The starting design is a 74-residue minibinder that lays its second and third helices against the strands and neighboring loops of the target, a DUF6916 domain-containing protein from Acaryochloris.

Target sequence: MRLAELTQSQFSDYLGDAFRIEGELEACLNLQLIEATHLSSGRHTKSNGQRPEPFALVFQGPQTSPLDQATYQLQHEHLGELPVFLVPIDQDEEGVYYEAIFN

Starting design: MKSFDENLEEMAKIIRKGLKGDPDFQLSDIPALQEKIIGPRLKAMKDTKEKKEYSRSFIEAENKIIDETLDELN

In silico complex, binder last:
Amino acid sequence: MRLAELTQSQFSDYLGDAFRIEGELEACLNLQLIEATHLSSGRHTKSNGQRPEPFALVFQGPQTSPLDQATYQLQHEHLGELPVFLVPIDQDEEGVYYEAIFN
Amino acid sequence: MKSFDENLEEMAKIIRKGLKGDPDFQLSDIPALQEKIIGPRLKAMKDTKEKKEYSRSFIEAENKIIDETLDELN
């Protein structure tokens, strides 16, 4: 699945699912998708193709293995491998929360 | 440290050049570019709500540049 073809509705079907980060130094680390939200677009339409509307995802990860801000390759059983720039936006007793925005 | 507008201008130049002049450039290249261009500014922010606002504002502006550039290619 290409990033340009991803839509919010594809991710909303997988709310609650684990997305894996694979790295040799860190065993598979699971992030749980807890939010997928449409963002407003000022997109106007011409005769060219129309890109999907932008959206934001929120992932929850373990407090014990907080991720630095970086681009990670996330793996999902149905969506495959996706390069995702994760930005830590919050944390609490249950985890660390990361936002990813898809254009 | 670069300002929001300086980071956006740098991103805009890369996007326009890539979309207009490099048939191998893909929108899937953008996450790594975002990390490189706005990552330092985001890491310098200590307020996580400020990070979220910065990120969303930048991506919104970036999307406008992408859409305008694609429209110009038609």
């Amino acid at each position: 699945m290409r990033l340009a073809e991803l839509t919010q509705s594809q991710f909303s079907d997988y709310l609650g699912d684990a997305f894996r980060i694979e790295g040799e130094l860190e065993a598979c680390l699971n992030l749980q998708l807890i939010e997928a939200t449409h963002l407003s677009s000022g997109r106007h339409t011409k005769s060219n193709g129309q890109r999907p509307e932008p959206f934001a995802l929120v992932f929850q990860g373990p407090q014990t293995s907080p991720l630095d801000q970086a681009t990670y390759q996330l793996q999902h059983e149905h969506l495959g491998e996706l390069p995702v720039f994760l930005v830590p936006i919050d944390q609490d007793e249950e985890g660390v929360y990361y936002e990813a925005i898809f254009n | 440290m670069k300002s929001f507008d300086e980071n956006l201008e740098e991103m805009a130049k890369i996007i326009r050049k890539g979309l207009k002049g490099d048939p191998d450039f893909q929108l899937s290249d953008i996450p790594a570019l975002q990390e490189k261009i706005i990552g330092p500014r985001l890491k310098a922010m200590k307020d996580t709500k400020e990070k979220k606002e910065y990120s969303r504002s930048f991506i919104e502006a970036e999307n406008k540049i992408i859409d305008e550039t694609l429209d110009e290619l038609n």

The binder's helix 2 lies along the target's Q69, T71 and F85, while helix 3 runs from the target's I89 past E99 and I101 to R43 and R51. Every structure and outcome here is a computed prediction, and no binding has been measured. Substitutions are always in the binder, and the parent sequence is the best design so far.

## Round 1: position 35

What does E to N at position 35, in helix 2, do? The variant scores below the starting design, which remains the parent sequence. E35 hydrogen-bonds to the backbone and side chain of the target's T71 and touches A70 and F85. The shorter asparagine may not reach as far, but the variant cannot be placed reliably enough to tell.

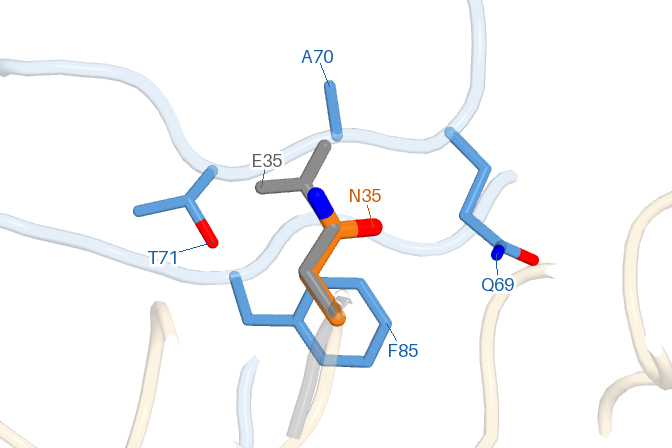
E to N at position 35 near the target's Q69, A70, T71 and F85, with the old side chain gray, the new one orange and target residues blue. These views use one predicted model apiece and draw its polar contacts as dashes; a bond that most other predictions lack is treated as absent in the text.

## Round 2: position 34

How does Q to Y at position 34, in helix 2, fare? It is predicted to bind far better and becomes the parent sequence. Both side chains rest against the target's F85, but an aromatic ring probably covers that hydrophobic residue more fully than an amide does. The binder's I59 also gains contact with the target's P54 and N103.

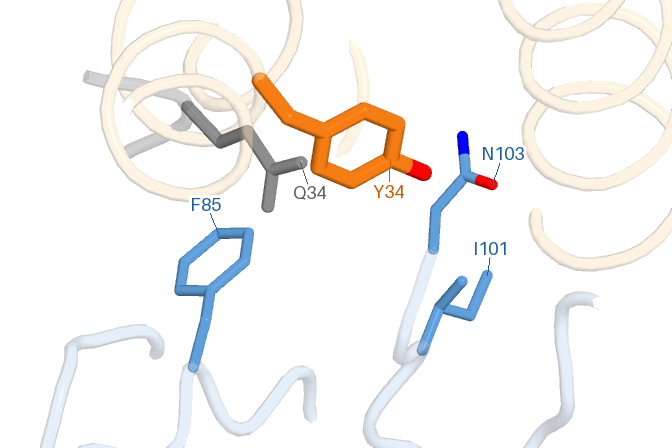
Q to Y at position 34, with the target's F85, I101 and N103.

## Round 3: position 59

What follows from I to D at position 59, in helix 3? The design scores far below the parent sequence and is dropped. Isoleucine sits against the target's P54, I101 and N103. Aspartate keeps I101 and hydrogen-bonds to N103 but loses P54. One hydrogen bond probably cannot repay the cost of putting a charge in this largely nonpolar spot.

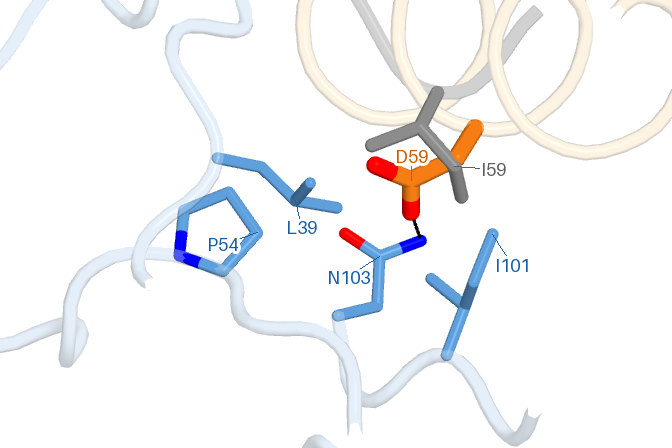
I to D at position 59, with the target's L39, P54, I101 and N103.

## Round 4: positions 52, 56 and 59

What happens when helix 3 takes K to R at position 52, R to H at position 56 and I to V at position 59? Predicted binding improves, and all three carry forward.

K52 only grazes the target's I89 and E99, whereas R52 lies against both and forms salt bridges with the target's E35 and E99. H56 trades arginine's salt bridge to E99 for a hydrogen bond and stays against the target's L39. V59 keeps isoleucine's partners. The new pairings suit these acidic target residues, but no single substitution can be credited.

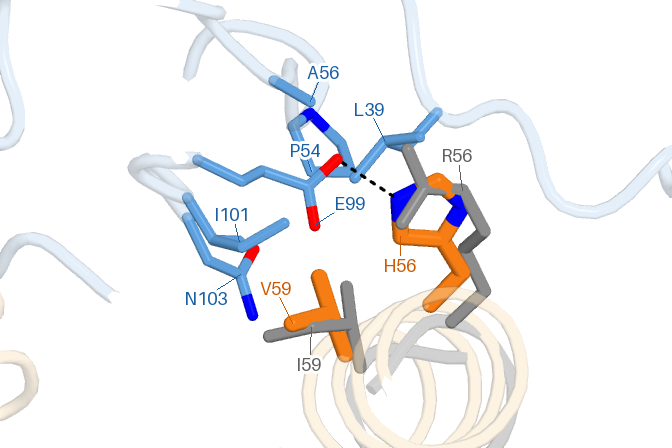
R to H at position 56 and I to V at position 59, with the target's L39, P54, E99 and I101.

## Round 5: position 63

Does N to D at position 63, in helix 3, matter? The design scores about level with the parent sequence, which stays. Asparagine already hydrogen-bonds to the target's R51, and aspartate forms salt bridges with R51 and R43. The cost of shedding water from the charges may cancel their attraction.

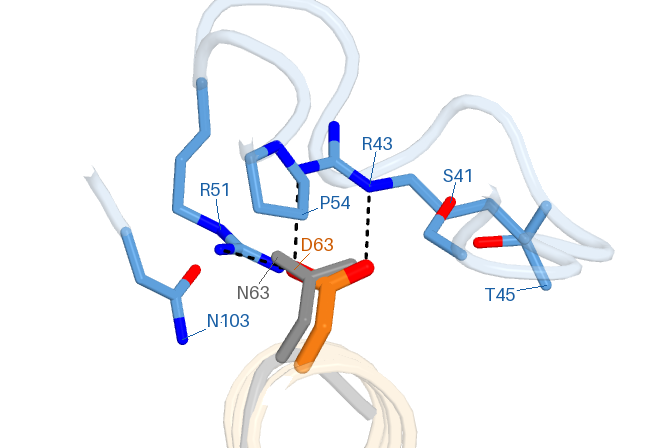
N to D at position 63, with the target's R43, R51 and P54.

## Round 6: position 39

What comes of G to N at position 39, in helix 2? The variant is predicted to bind far worse and is discarded. Glycine's backbone hydrogen-bonds to the target's Q69. Asparagine keeps that bond, adds another and touches the target's F85, so these contacts do not explain the drop. Perhaps a side chain crowds the helix's close approach.

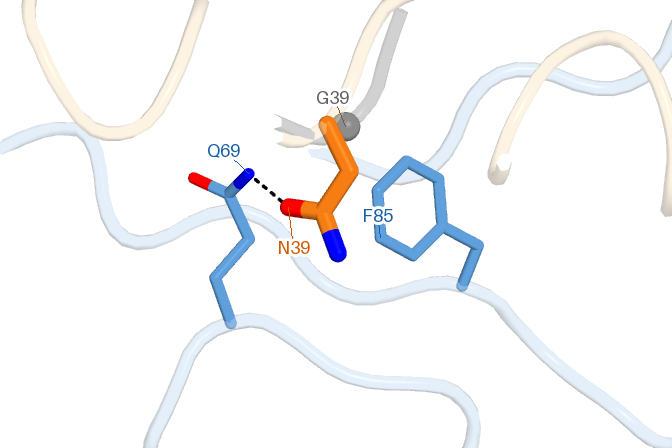
G to N at position 39, with the target's Q69 and F85.

## Round 7: position 34

How does Y to M at position 34 compare? It scores below the parent sequence, so tyrosine stays. The ring rests against the target's F85, which methionine only brushes. A flexible hydrophobic chain seems a poor replacement for a broad, rigid ring.

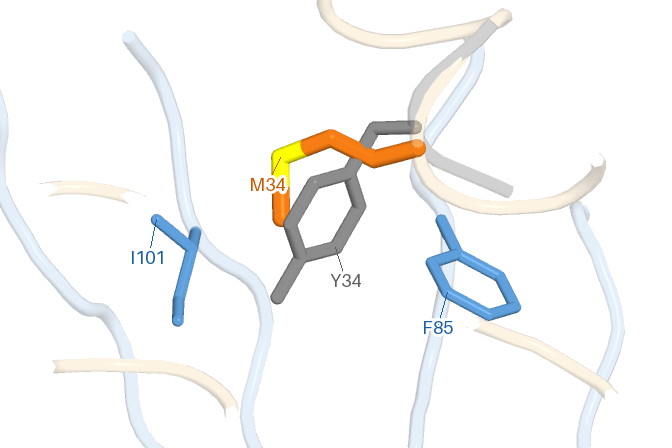
Y to M at position 34, with the target's F85 and I101.

## Round 8: position 55

What is the effect of S to L at position 55, in helix 3? This design scores above the parent sequence and replaces it. Serine offers a hydrogen bond to the target's E99. Leucine gives that up and nestles against V87, E99 and I101 on the target's strands. Covering that valine and isoleucine is probably worth more than the lost bond.

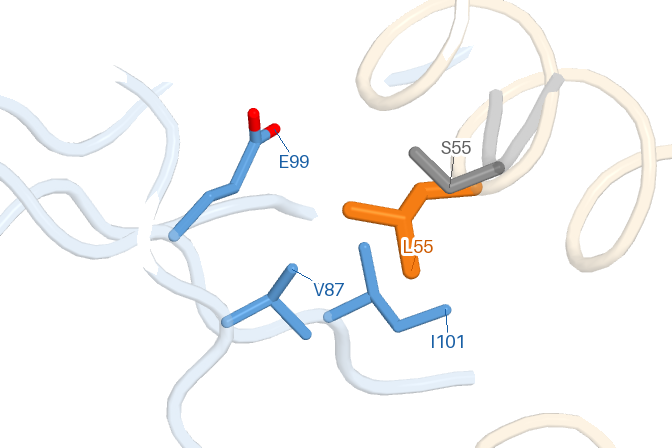
S to L at position 55, with the target's V87, E99 and I101.

## Round 9: positions 43, 60 and 63

What about K to E at position 43, E to L at position 60 and N to D at position 63? Predicted binding is essentially unchanged, and none is kept. In helix 2, residue 43 touches the target's Q69 with either charge. In helix 3, L60 loses glutamate's hydrogen bond to the target's S40 but reaches L39, while D63 pairs with the target's R43 and R51. Gains and losses may offset each other.

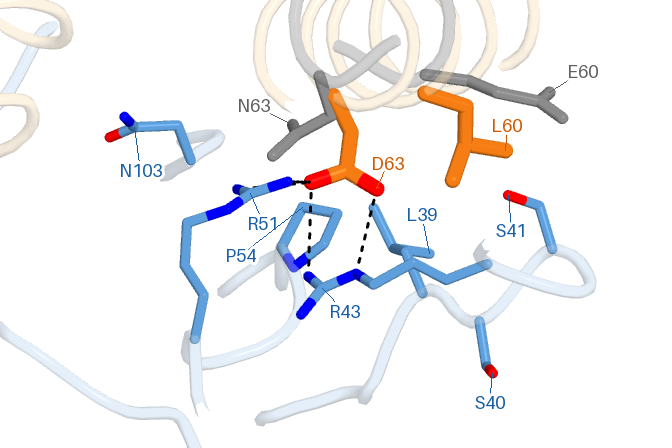
E to L at position 60 and N to D at position 63, with the target's L39, S40, R43 and R51.

## Round 10: positions 30, 60 and 63

Where do I to L at position 30, E to L at position 60 and N to D at position 63 lead? The variant scores on a par with the parent sequence and is set aside. I30, in helix 2, touches the target's N103, but L30 has no lasting partner. L60 exchanges the target's S40 to G42 for L39, and D63 forms a salt bridge with R51. The contact made by I30 looks dispensable.

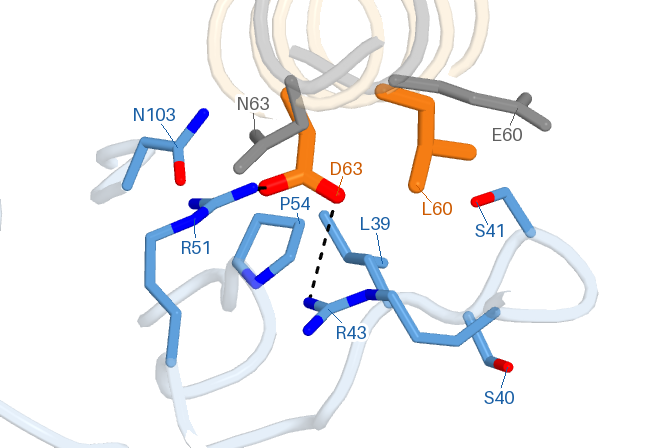
E to L at position 60 and N to D at position 63, with the target's L39, S40, R51 and P54.

## Round 11: positions 27, 35 and 59

How does the design respond to L to Y at position 27, E to N at position 35 and V to T at position 59? It scores far below the parent sequence, and all three are dropped.

Y27, in helix 2, loses L27's backbone hydrogen bond to the target's N103 and only skims L3. N35 loses both hydrogen bonds to the target's T71. T59 keeps valine's contacts but brings a hydroxyl among nonpolar neighbors. Round 1 makes N35 a likely contributor, though the others may share the cost.

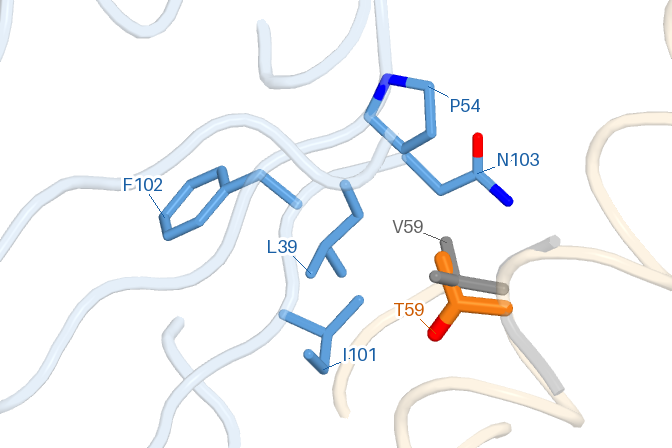
V to T at position 59, with the target's L39, P54, I101 and N103.

## Round 12: position 63

What does N to D at position 63 do alone in the current parent sequence? It makes no appreciable difference and is not kept. Aspartate bridges the target's R43 and R51 and hydrogen-bonds to S41, yet asparagine's neutral bond to R51 appears to serve equally well.

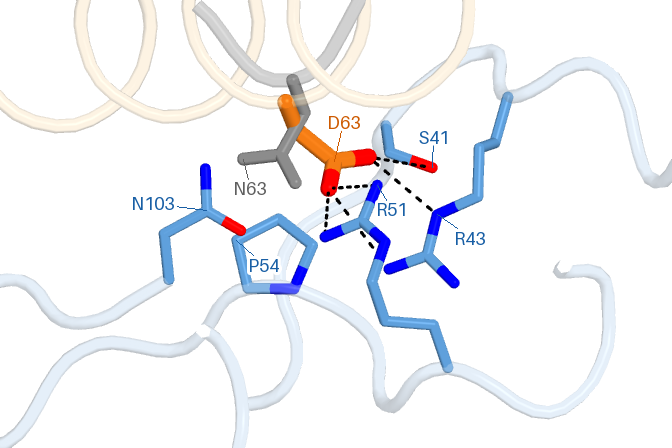
N to D at position 63, with the target's S41, R43 and R51.

## Round 13: position 34

What does Y to E at position 34 bring? Predicted binding is far worse, and tyrosine remains. In this parent sequence the ring spans the target's F85 and I101, while glutamate touches only F85. With glutamine and methionine also trailing tyrosine, the patch seems to favor an aromatic ring.

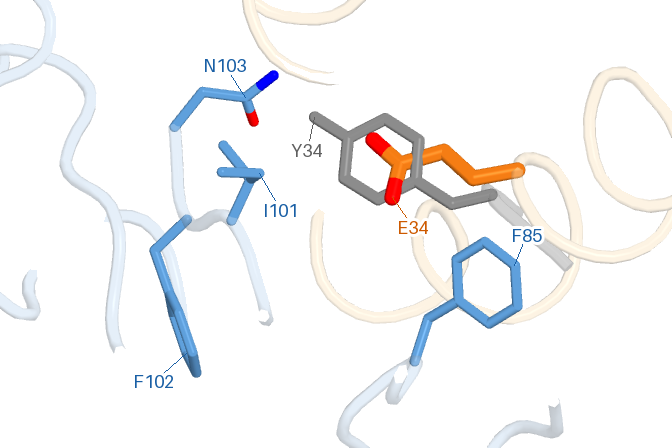
Y to E at position 34, with the target's F85 and I101.

## Round 14: position 43

How does K to E at position 43 fare alone? The two designs score about the same, so lysine stays. Both residues touch the target's Q69, and glutamate adds a hydrogen bond. That neutral amide presumably has little preference between charges.

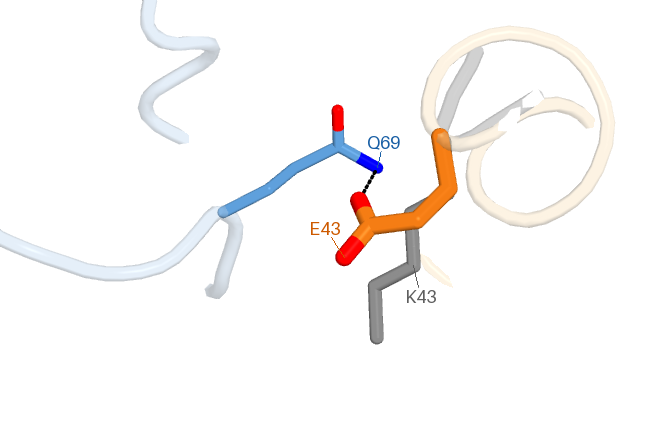
K to E at position 43, with the target's Q69.

## Round 15: position 60

What happens with only E to L at position 60? Predicted binding holds steady, and glutamate is retained. E60 hydrogen-bonds to the target's S40 and lies along S41 and G42, whereas leucine leans on L39 and S40. This loop seems to accept polar or nonpolar contact.

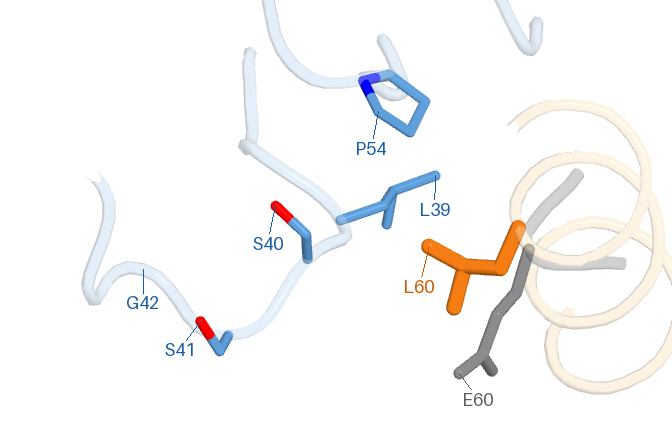
E to L at position 60, with the target's L39, S40, S41 and G42.

## Round 16: position 30

Does I to V at position 30 change the prediction? It scores much like the parent sequence, which stands. The smaller side chain touches the target's L3 instead of N103. The binder's L27 and S28 also lose their hydrogen bonds to the target, as in several other level rounds, suggesting that this end of helix 2 contributes little.

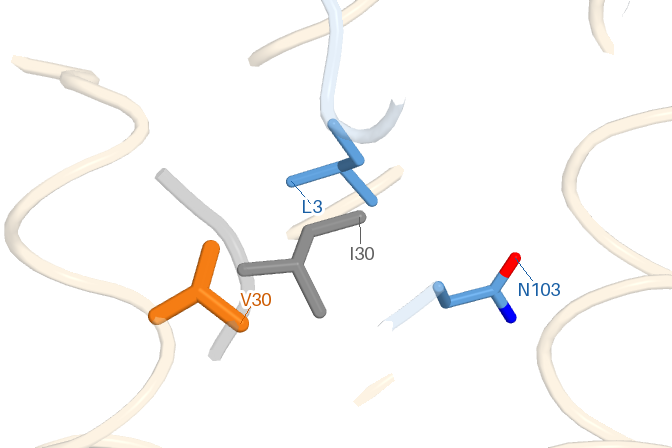
I to V at position 30, with the target's L3 and N103.

## Round 17: position 64

What results from K to I at position 64, in helix 3? The variant is predicted to bind about as well and is not adopted. Lysine lightly brushes the target's S41 and G42, and isoleucine settles against G42. A glycine probably offers too little hydrophobic surface to reward it.

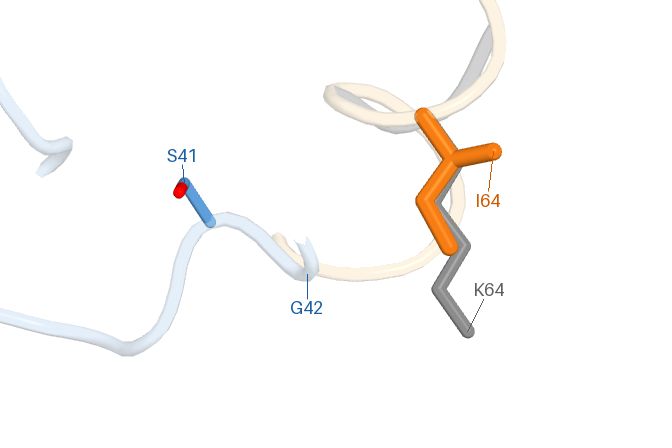
K to I at position 64, with the target's S41 and G42.

## What the predictions favor

The best design comes from round 8 and carries Y34, R52, L55, H56 and V59. It scores far above the starting design, with a confidently predicted interface.

Final design: MKSFDENLEEMAKIIRKGLKGDPDFQLSDIPALYEKIIGPRLKAMKDTKEKREYLHSFVEAENKIIDETLDELN

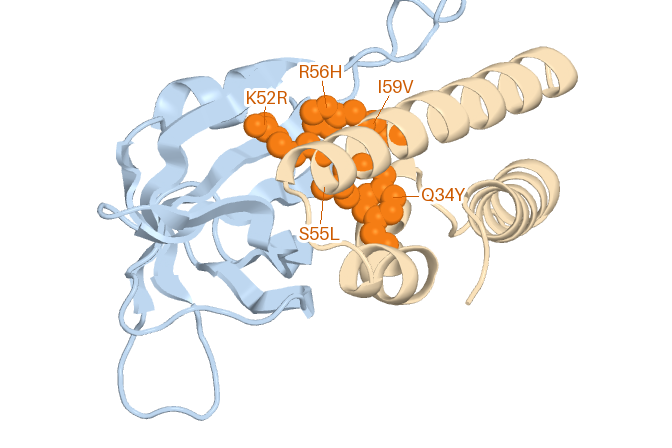
The final complex, with the target pale blue, the binder pale orange and side chains that differ from the start as orange spheres.

The predictions favor covering the target's hydrophobic strand residues: an aromatic ring at binder position 34 over F85 and I101, and leucine at 55 over V87 and I101. Binder position 59 suits a branched nonpolar residue beside the target's P54.

Around this core, they favor keeping the binder's E35 for its hydrogen bonds to the target's T71, and glycine at 39 beside Q69. The binder's R52 and H56 complement the target's E99, though they are only tested together with V59. Binder positions 30, 43, 60, 63 and 64 tolerate the substitutions tried without gaining from them.

The choices to avoid are acidic residues at binder positions 34 and 59, a flexible chain in place of the ring at 34, and asparagine at 35 or 39. Extra hydrogen bonds or salt bridges do not by themselves ensure better predicted binding.